# Editing an antibody Fv against a Saccharopolyspora AsnC family protein

The target was an AsnC family protein from Saccharopolyspora: MGLQALIGVFAAAGTTREALTALLTEQEEIARAWTTAGSADALALIHARDSDHLEQIILRLQRTKAVVHTRTQILLTELVSRG

The starting Fv, numbered sequentially along each chain, was: VH: EVQLVQSGAEVKKPGASVKVSCKASGYTFTIFFIYWVRQAPGQGLEWIGEIYALDSDTNFNEKFKSRATLTVDTSTSTAYLELSSLRSEDTAVYYCARFNSNSYWGQGTLVTVSS VL: DIQMTQSPSSLSASVGDRVTITCKASQNIGLNLAWFQQKPGKAPKGLIYSASSLASGVPSRFSGSGSGTDFTLTISSLQPEDFATYYCQQASRTTVTFGQGTKVEIK

Computed backbone of the complex, before any changes:
């Protein structure tokens, strides 16, 4: 199988929500993404084949100047799933 | 529906300059680099440089650094390459491109430099 | 400077053949490798990004593998429309480098 991860995305000063949305939409591996009320500007749910693929997704996000930092949490067991 | 549409072919004399345009549509222009790549007849692809559309920050292939100027006009979503002091070996097809996950290329602009 | 060396520079093949093209980077580039197809008189078309990810609309007979310095593009069963020149590419934060190209011709 692959792995799932949540990536916290920290945008550069002056990056609009529209621009961040456009960048995240470009990434086929992102299943869902949200703005958050926490420290990150966005949180993205990612499906990757393995950890090397995950690293490449992170590097691709940072290829633009819109993303300055990321924080990754690999998701393990799903404890609750409601429709 | 991402499109990069380039200006038409040019014929120039040695020593002149050429300015090629690349109009982008179908994506958020300001948060991606525009890359410029050329291909001489029968030859491979050669990177010239890149420009970040929001702030005009550039990186260049050292070979072109002294002769190439990259600019953008964000109001028209258009990037420009100007190459000065042209020589016959600058005869090539010039492409603009946008690379991220998917890649999009302009149709190419033939620049012919002959005496 | 990162140099990209493709092998072979050209090959002849028949429809249905399995074709393998290699690309070697002069230093470790992780998975930061793309493959492009170019037909005469046309702009290049993206095939593979991040070493093994298939670009949108690209047939599944194309695949990429490798990491670090050694990369491979494979066409599992060559089709008439696959006769073209193929380029590998790396794009770092400050430079972009292409391989010299591999021409795939009809045998």
């Amino acid at each position: 199988m692959g792995l799932q991860a949540l990536i916290g995305v920290f945008a550069a000063a002056g990056t609009t929500r529209e621009a961040l949305t456009a960048l995240l939409t470009e990434q086929e591996e992102i299943a869902r993404a949200w703005t958050t009320a926490g420290s990150a500007d966005a949180l993205a749910l990612i499906h990757a084949r393995d950890s090397d693929h995950l690293e490449q997704i992170i590097l691709r996000l940072q290829r633009t100047k819109a993303v300055v930092h990321t924080r990754t949490q690999i998701l393990l067991t799903e404890l609750v799933s409601r429709g | 529906e991402v499109q990069l549409v380039q200006s038409g072919a040019e014929v120039k004399k040695p020593g002149a300059s050429v300015k090629v345009s690349c109009k982008a549509s179908g994506y958020t222009f300001t948060i991606f680099f525009i890359y410029w790549v050329r291909q001489a007849p029968g030859q491979g692809l050669e990177w010239i440089g890149e420009i970040y559309a929001l702030d005009s920050d550039t990186n260049f292939n050292e070979k072109f650094k002294s002769r190439a100027t990259l600019t953008v006009d964000t109001s028209t979503s258009t990037a420009y390459l100007e190459l000065s002091s042209l020589r016959s070996e600058d005869t090539a097809v010039y492409y603009c491109a946008r690379f991220n996950s998917n890649s999009y290329w302009g149709q190419g602009t033939l620049v012919t430099v002959s005496s | 400077d990162i140099q990209m060396t493709q092998s072979p520079s050209s090959l002849s093949a028949s429809v249905g053949d399995r074709v393998t093209i290699t690309c070697k980077a002069s230093q470790n580039i992780g998975l930061n490798l793309a493959w492009f197809q170019q037909k005469p008189g046309k702009a290049p078309k993206g095939l593979i990004y991040s070493a093994s990810s298939l670009a949108s609309g690209v047939p599944s007979r194309f695949s990429g593998s490798g990491s670090g310095t050694d990369f491979t593009l494979t066409i599992s069963s060559l089709q008439p429309e696959d006769f073209a020149t193929y380029y590998c590419q790396q794009a770092s934060r400050t430079t972009v480098t292409f391989g010299q190209g591999t021409k795939v011709e009809i045998k």

All structures and binding outcomes here were predicted by computer, not measured.

## Step 1: light-chain N32S

Light-chain Asn32 only grazed the target's Gln56. The N32S variant was predicted to bind about as well as the starting design, which remained the current lead. Serine made no steady contact, suggesting that the position contributed little at this stage.

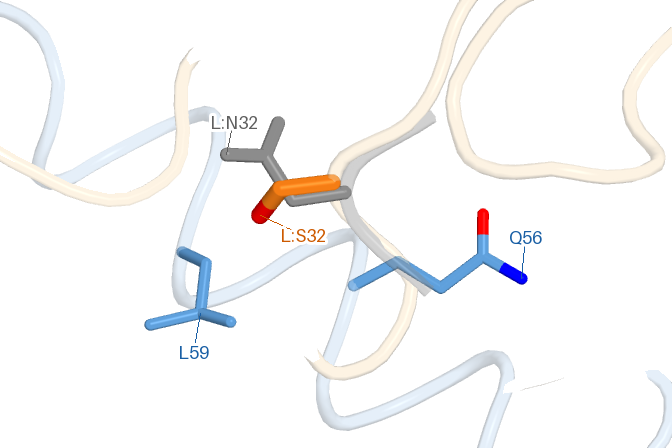
Light-chain N32S near target Gln56 and Leu59, with the old side chain gray, the new one orange and target residues blue. Dashes in these pictures mark polar contacts in a single prediction; the text counts only contacts that most of the models share.

## Step 2: light-chain A91E

Light-chain Ala91 just reached the target's Arg63. In the model, the A91E variant associated more readily with the target, and it became the current lead. Glutamate lay against Arg63 and formed a salt bridge, probably helping by adding reach and negative charge beside an arginine already paired with heavy-chain Glu50.

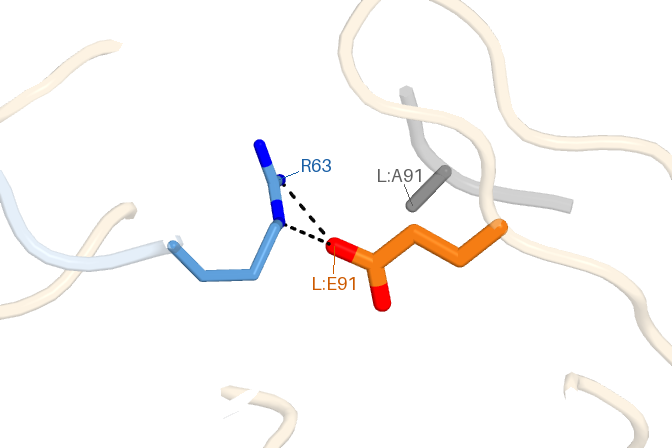
Light-chain A91E beside target Arg63.

## Step 3: heavy-chain F33W

Heavy-chain Phe33 now rested against target Arg63. Given F33W, the variant was expected to surpass the current lead, and the edit was kept. Tryptophan preserved that contact and added a hydrogen bond to the arginine's backbone. Its ring NH, a donor that phenylalanine lacks, was the likely advantage.

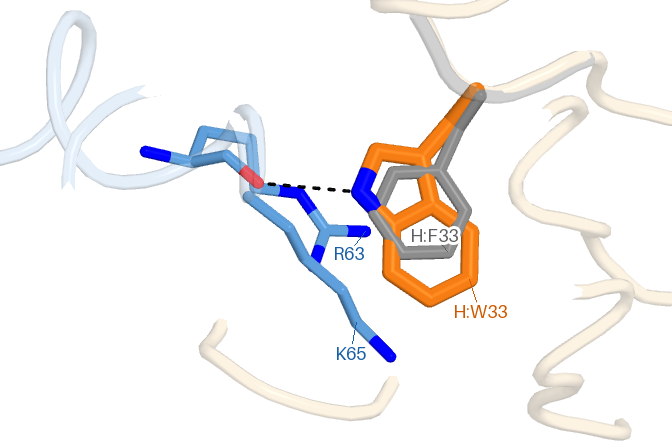
Heavy-chain F33W with target Arg63 and Lys65.

## Step 4: light-chain S52A

Light-chain Ser52 hydrogen-bonded to target Arg49. With S52A, predicted binding was stronger, so this edit was carried forward too. Alanine gave up the bond and hardly touched Arg49, leaving the gain unexplained by the contacts.

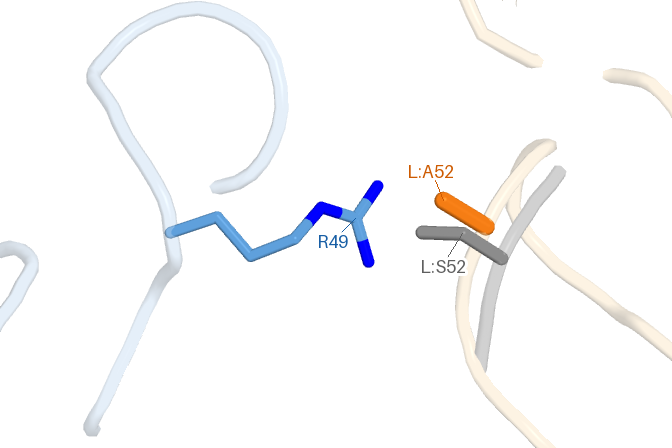
Light-chain S52A next to target Arg49.

## Step 5: heavy-chain D55E

Heavy-chain Asp55 sat against target Lys65 and formed a salt bridge with it. Swapped into the current lead, D55E impaired modelled binding and was dropped. Glutamate retained the salt bridge but lost the close packing, so the shorter acid probably fitted better.

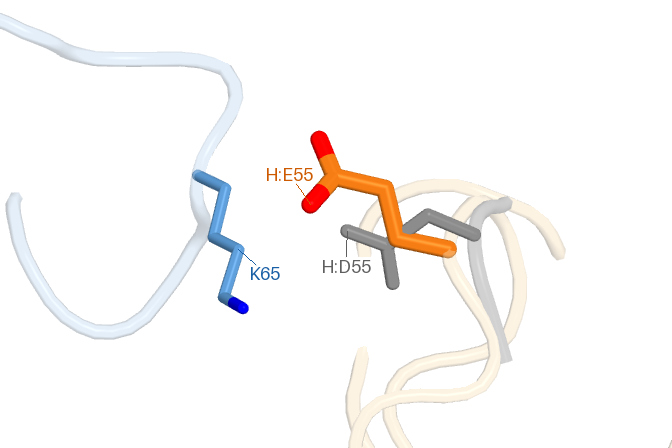
Heavy-chain D55E beside target Lys65.

## Step 6: light-chain L31I

Light-chain Leu31 lay across the target's Asp52, His53 and Gln56. The L31I variant was expected to bind about as well as the current lead, which stayed unchanged. Isoleucine covered the same residues, suggesting that this helix surface accepted either branching pattern.

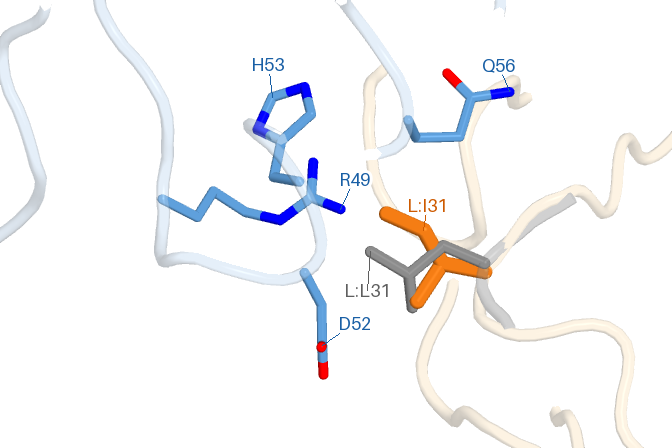
Light-chain L31I with target Arg49, Asp52, His53 and Gln56.

## Step 7: heavy-chain Y27W/I31F

Heavy-chain Tyr27 skimmed target Glu26, while heavy-chain Ile31 contacted target Ala19, Leu23 and Ala66 and hydrogen-bonded through its backbone to Thr64. The Y27W/I31F variant was predicted to bind worse and was set aside.

Trp27 remained peripheral, and Phe31 lost the Leu23 contact and the Thr64 bond. An aromatic ring may have fitted poorly there, though neither edit was tested alone.

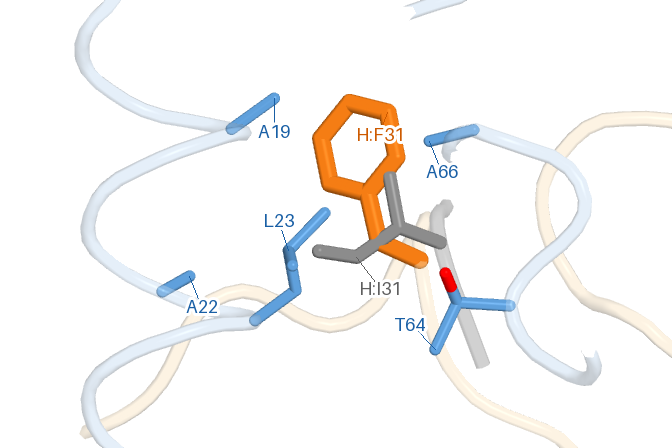
Heavy-chain I31F among target Ala19, Leu23, Thr64 and Ala66.

## Step 8: heavy-chain W33E

Heavy-chain Trp33 held target Arg63 through packing and a bond to its backbone. The W33E variant associated far less readily in the model, so tryptophan stayed. Glutamate made no lasting target contact. Although an acid had helped at light-chain position 91, this side of the arginine apparently needed a broad ring more than another negative charge.

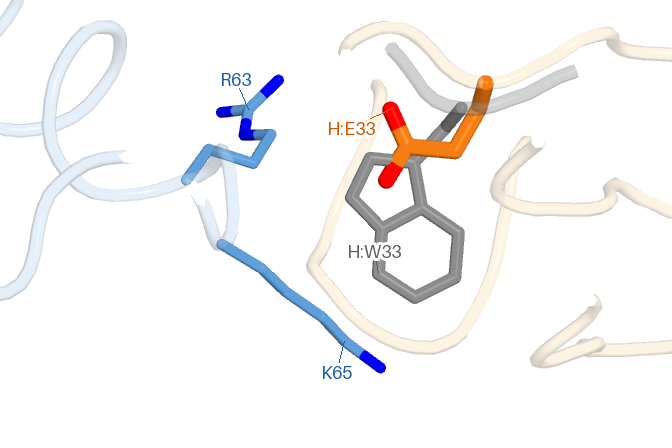
Heavy-chain W33E with target Arg63 and Lys65.

## Step 9: heavy-chain I31L/N100G

Heavy-chain Ile31 touched target Ala19, Leu23 and Ala66, and heavy-chain Asn100 hydrogen-bonded to target Gln27 and leaned on Arg60. Given I31L/N100G, the variant was expected to fall short of the current lead, and it was discarded.

Leucine kept Ala19 and the backbone bond to target Thr64 but lost Leu23 and Ala66. Glycine, having no side chain, held nothing steadily. Either loss could have accounted for the decline.

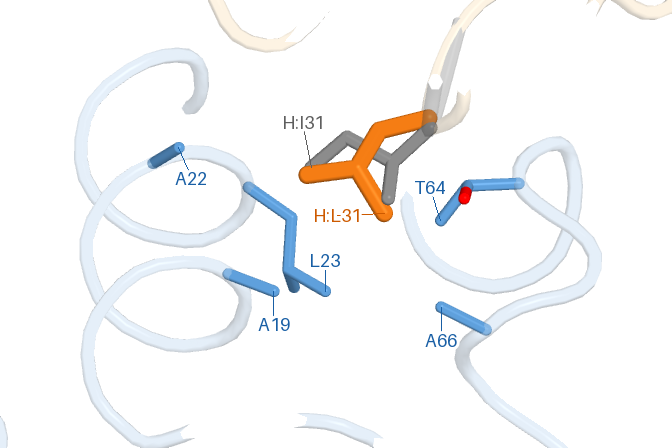
Heavy-chain I31L among target Ala19, Leu23, Thr64 and Ala66.

## Step 10: light-chain L31T

Light-chain Leu31, still against target Asp52, His53 and Gln56, was next changed to threonine. Computed binding for L31T was on par with the current lead, and leucine was retained. Threonine contacted only Asp52 but hydrogen-bonded to its backbone, perhaps offsetting the smaller contact surface.

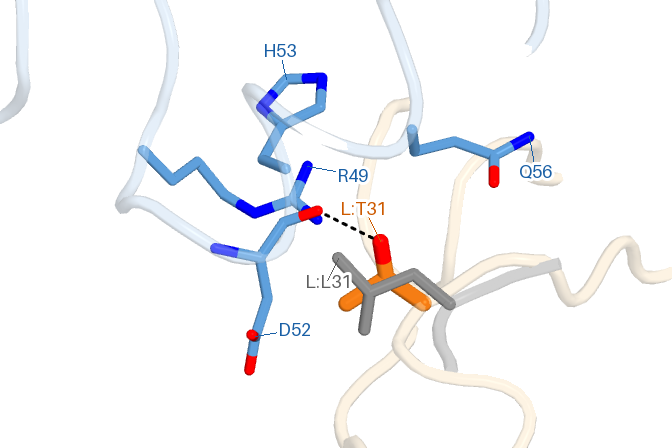
Light-chain L31T with target Arg49, Asp52, His53 and Gln56.

## Step 11: light-chain S50R

Light-chain Ser50 hydrogen-bonded to target Arg60 and, through its own backbone, to target Arg49. Introducing S50R severely impaired predicted binding, and the edit was dropped. The model could not settle on a reliable bound arrangement, so no new contacts could be read. A long, positive side chain near those target arginines plausibly caused crowding and repulsion.

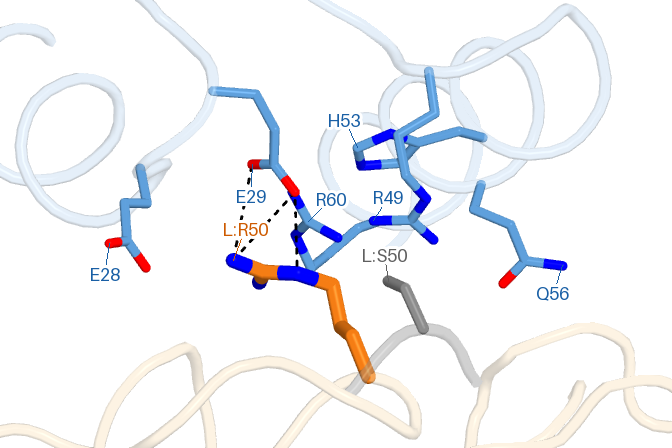
Light-chain S50R with target residues including Glu29, Arg49 and Arg60.

## Step 12: heavy-chain S101F

Heavy-chain Ser101 hydrogen-bonded to target Arg60 and the backbone of Glu26. The S101F variant was predicted to bind less avidly than the current lead and was not kept.

Phenylalanine met target Leu23, Glu26 and Gln27, but serine's bonds disappeared, and neighbouring heavy-chain Asn100 lost its hold on Gln27 and Arg60. The added bulk seemingly did not repay the disrupted polar network.

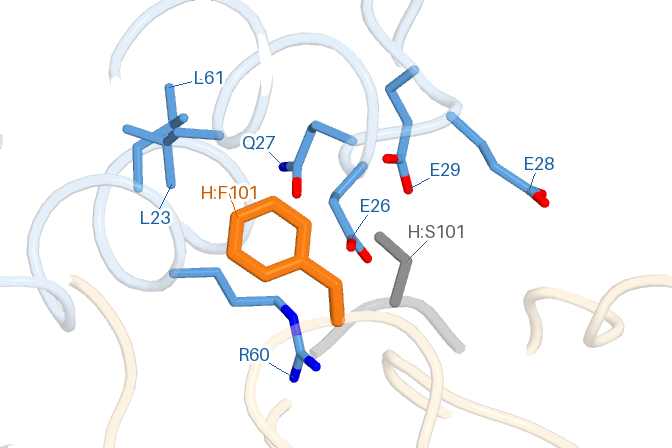
Heavy-chain S101F near target Leu23, Glu26, Gln27 and Arg60.

## Step 13: heavy-chain T28M/S101T

Heavy-chain Thr28 only brushed target Ala22, while heavy-chain Ser101 still bonded to target Glu26 and Arg60. The T28M/S101T variant was predicted to bind better and became the current lead.

Methionine stretched along the target helix over Glu18, Ala19 and Ala22. Threonine kept the bond to the Glu26 backbone and, while losing the bond to Arg60, nestled against Gln27, Glu28 and Arg60. Broader packing was the likely benefit, but the edits' shares could not be separated.

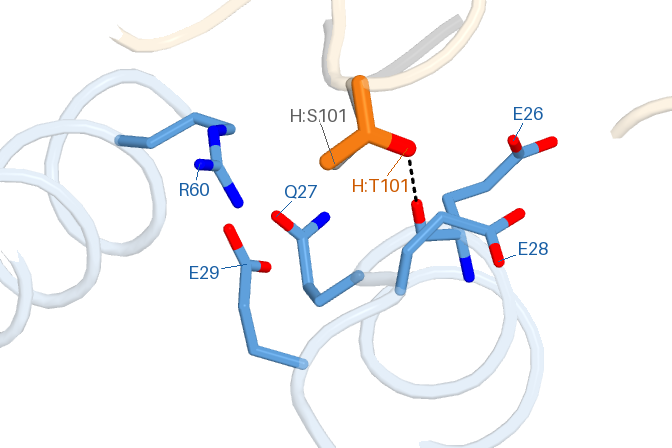
Heavy-chain S101T near target Glu26, Gln27, Glu28 and Arg60.

## Step 14: heavy-chain N102H

Heavy-chain Asn102 hydrogen-bonded to target Glu28. The N102H variant was modelled to associate about as readily as the current lead, so asparagine stayed. Histidine touched and hydrogen-bonded to both Glu26 and Glu28 of the target. The contacts did not explain why this richer network brought no clear gain.

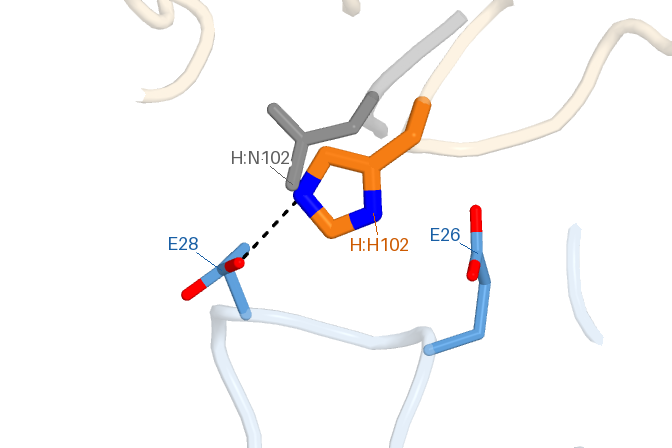
Heavy-chain N102H beside target Glu26 and Glu28.

## Step 15: heavy-chain Y52E

Heavy-chain Tyr52 lay against target Thr64 and Lys65, hydrogen-bonding to the threonine and to the lysine's backbone. Given Y52E, the variant was expected to fall short of the current lead, and the edit was left out. Glutamate kept the bonds but lost the packing and formed no salt bridge with Lys65, suggesting that the ring's surface mattered.

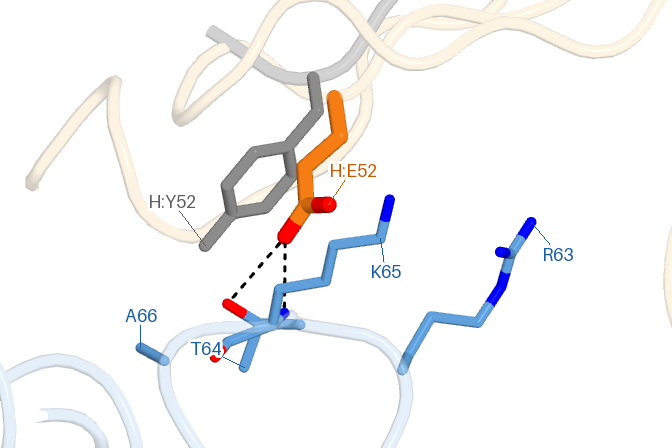
Heavy-chain Y52E with target Arg63, Thr64, Lys65 and Ala66.

## The final design

The best design combined heavy-chain T28M/F33W/S101T with light-chain S52A/A91E. It was predicted to bind far better than the start, with a confidently modelled interface.

Its sequence was: VH: EVQLVQSGAEVKKPGASVKVSCKASGYMFTIFWIYWVRQAPGQGLEWIGEIYALDSDTNFNEKFKSRATLTVDTSTSTAYLELSSLRSEDTAVYYCARFNTNSYWGQGTLVTVSS VL: DIQMTQSPSSLSASVGDRVTITCKASQNIGLNLAWFQQKPGKAPKGLIYSAASLASGVPSRFSGSGSGTDFTLTISSLQPEDFATYYCQQESRTTVTFGQGTKVEIK

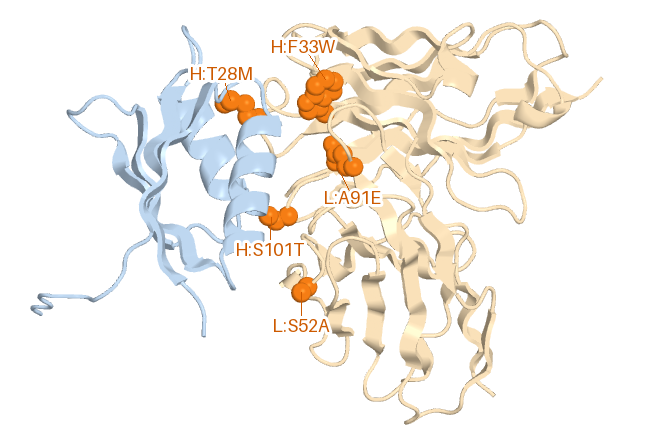
The final complex, with the target pale blue, the binder pale orange and side chains that differ from the start as orange spheres.

## What this target wants from a binder

The predictions favored surrounding target Arg63 with complementary chemistry: acids at light-chain 91 and heavy-chain 50, a hydrogen bond from heavy-chain Tyr35, and tryptophan at heavy-chain 33. Nearby, target Lys65 was held by the ring of heavy-chain Tyr52 and by heavy-chain Asp55 and Asp57.

Along the target's Glu18 to Glu28 stretch, the favored design placed hydrophobic heavy-chain Met28, Ile31 and Phe32 against the helix and paired heavy-chain Arg98 with Glu26. Compact, polar heavy-chain Asn100 and Thr101 met the adjoining loop. Support for Met28, Ile31, Asn100 and Thr101 came only from paired edits. Light-chain 50 suited a small polar residue, whereas light-chain 31 and 32 and heavy-chain 102 tolerated the alternatives tried.

The predictions argued most strongly against glutamate at heavy-chain 33 and arginine at light-chain 50. They also disfavored glutamate at heavy-chain 52 or 55 and phenylalanine at heavy-chain 101. A new acid helped where it added a salt bridge, and hurt where it replaced a well-seated aromatic ring.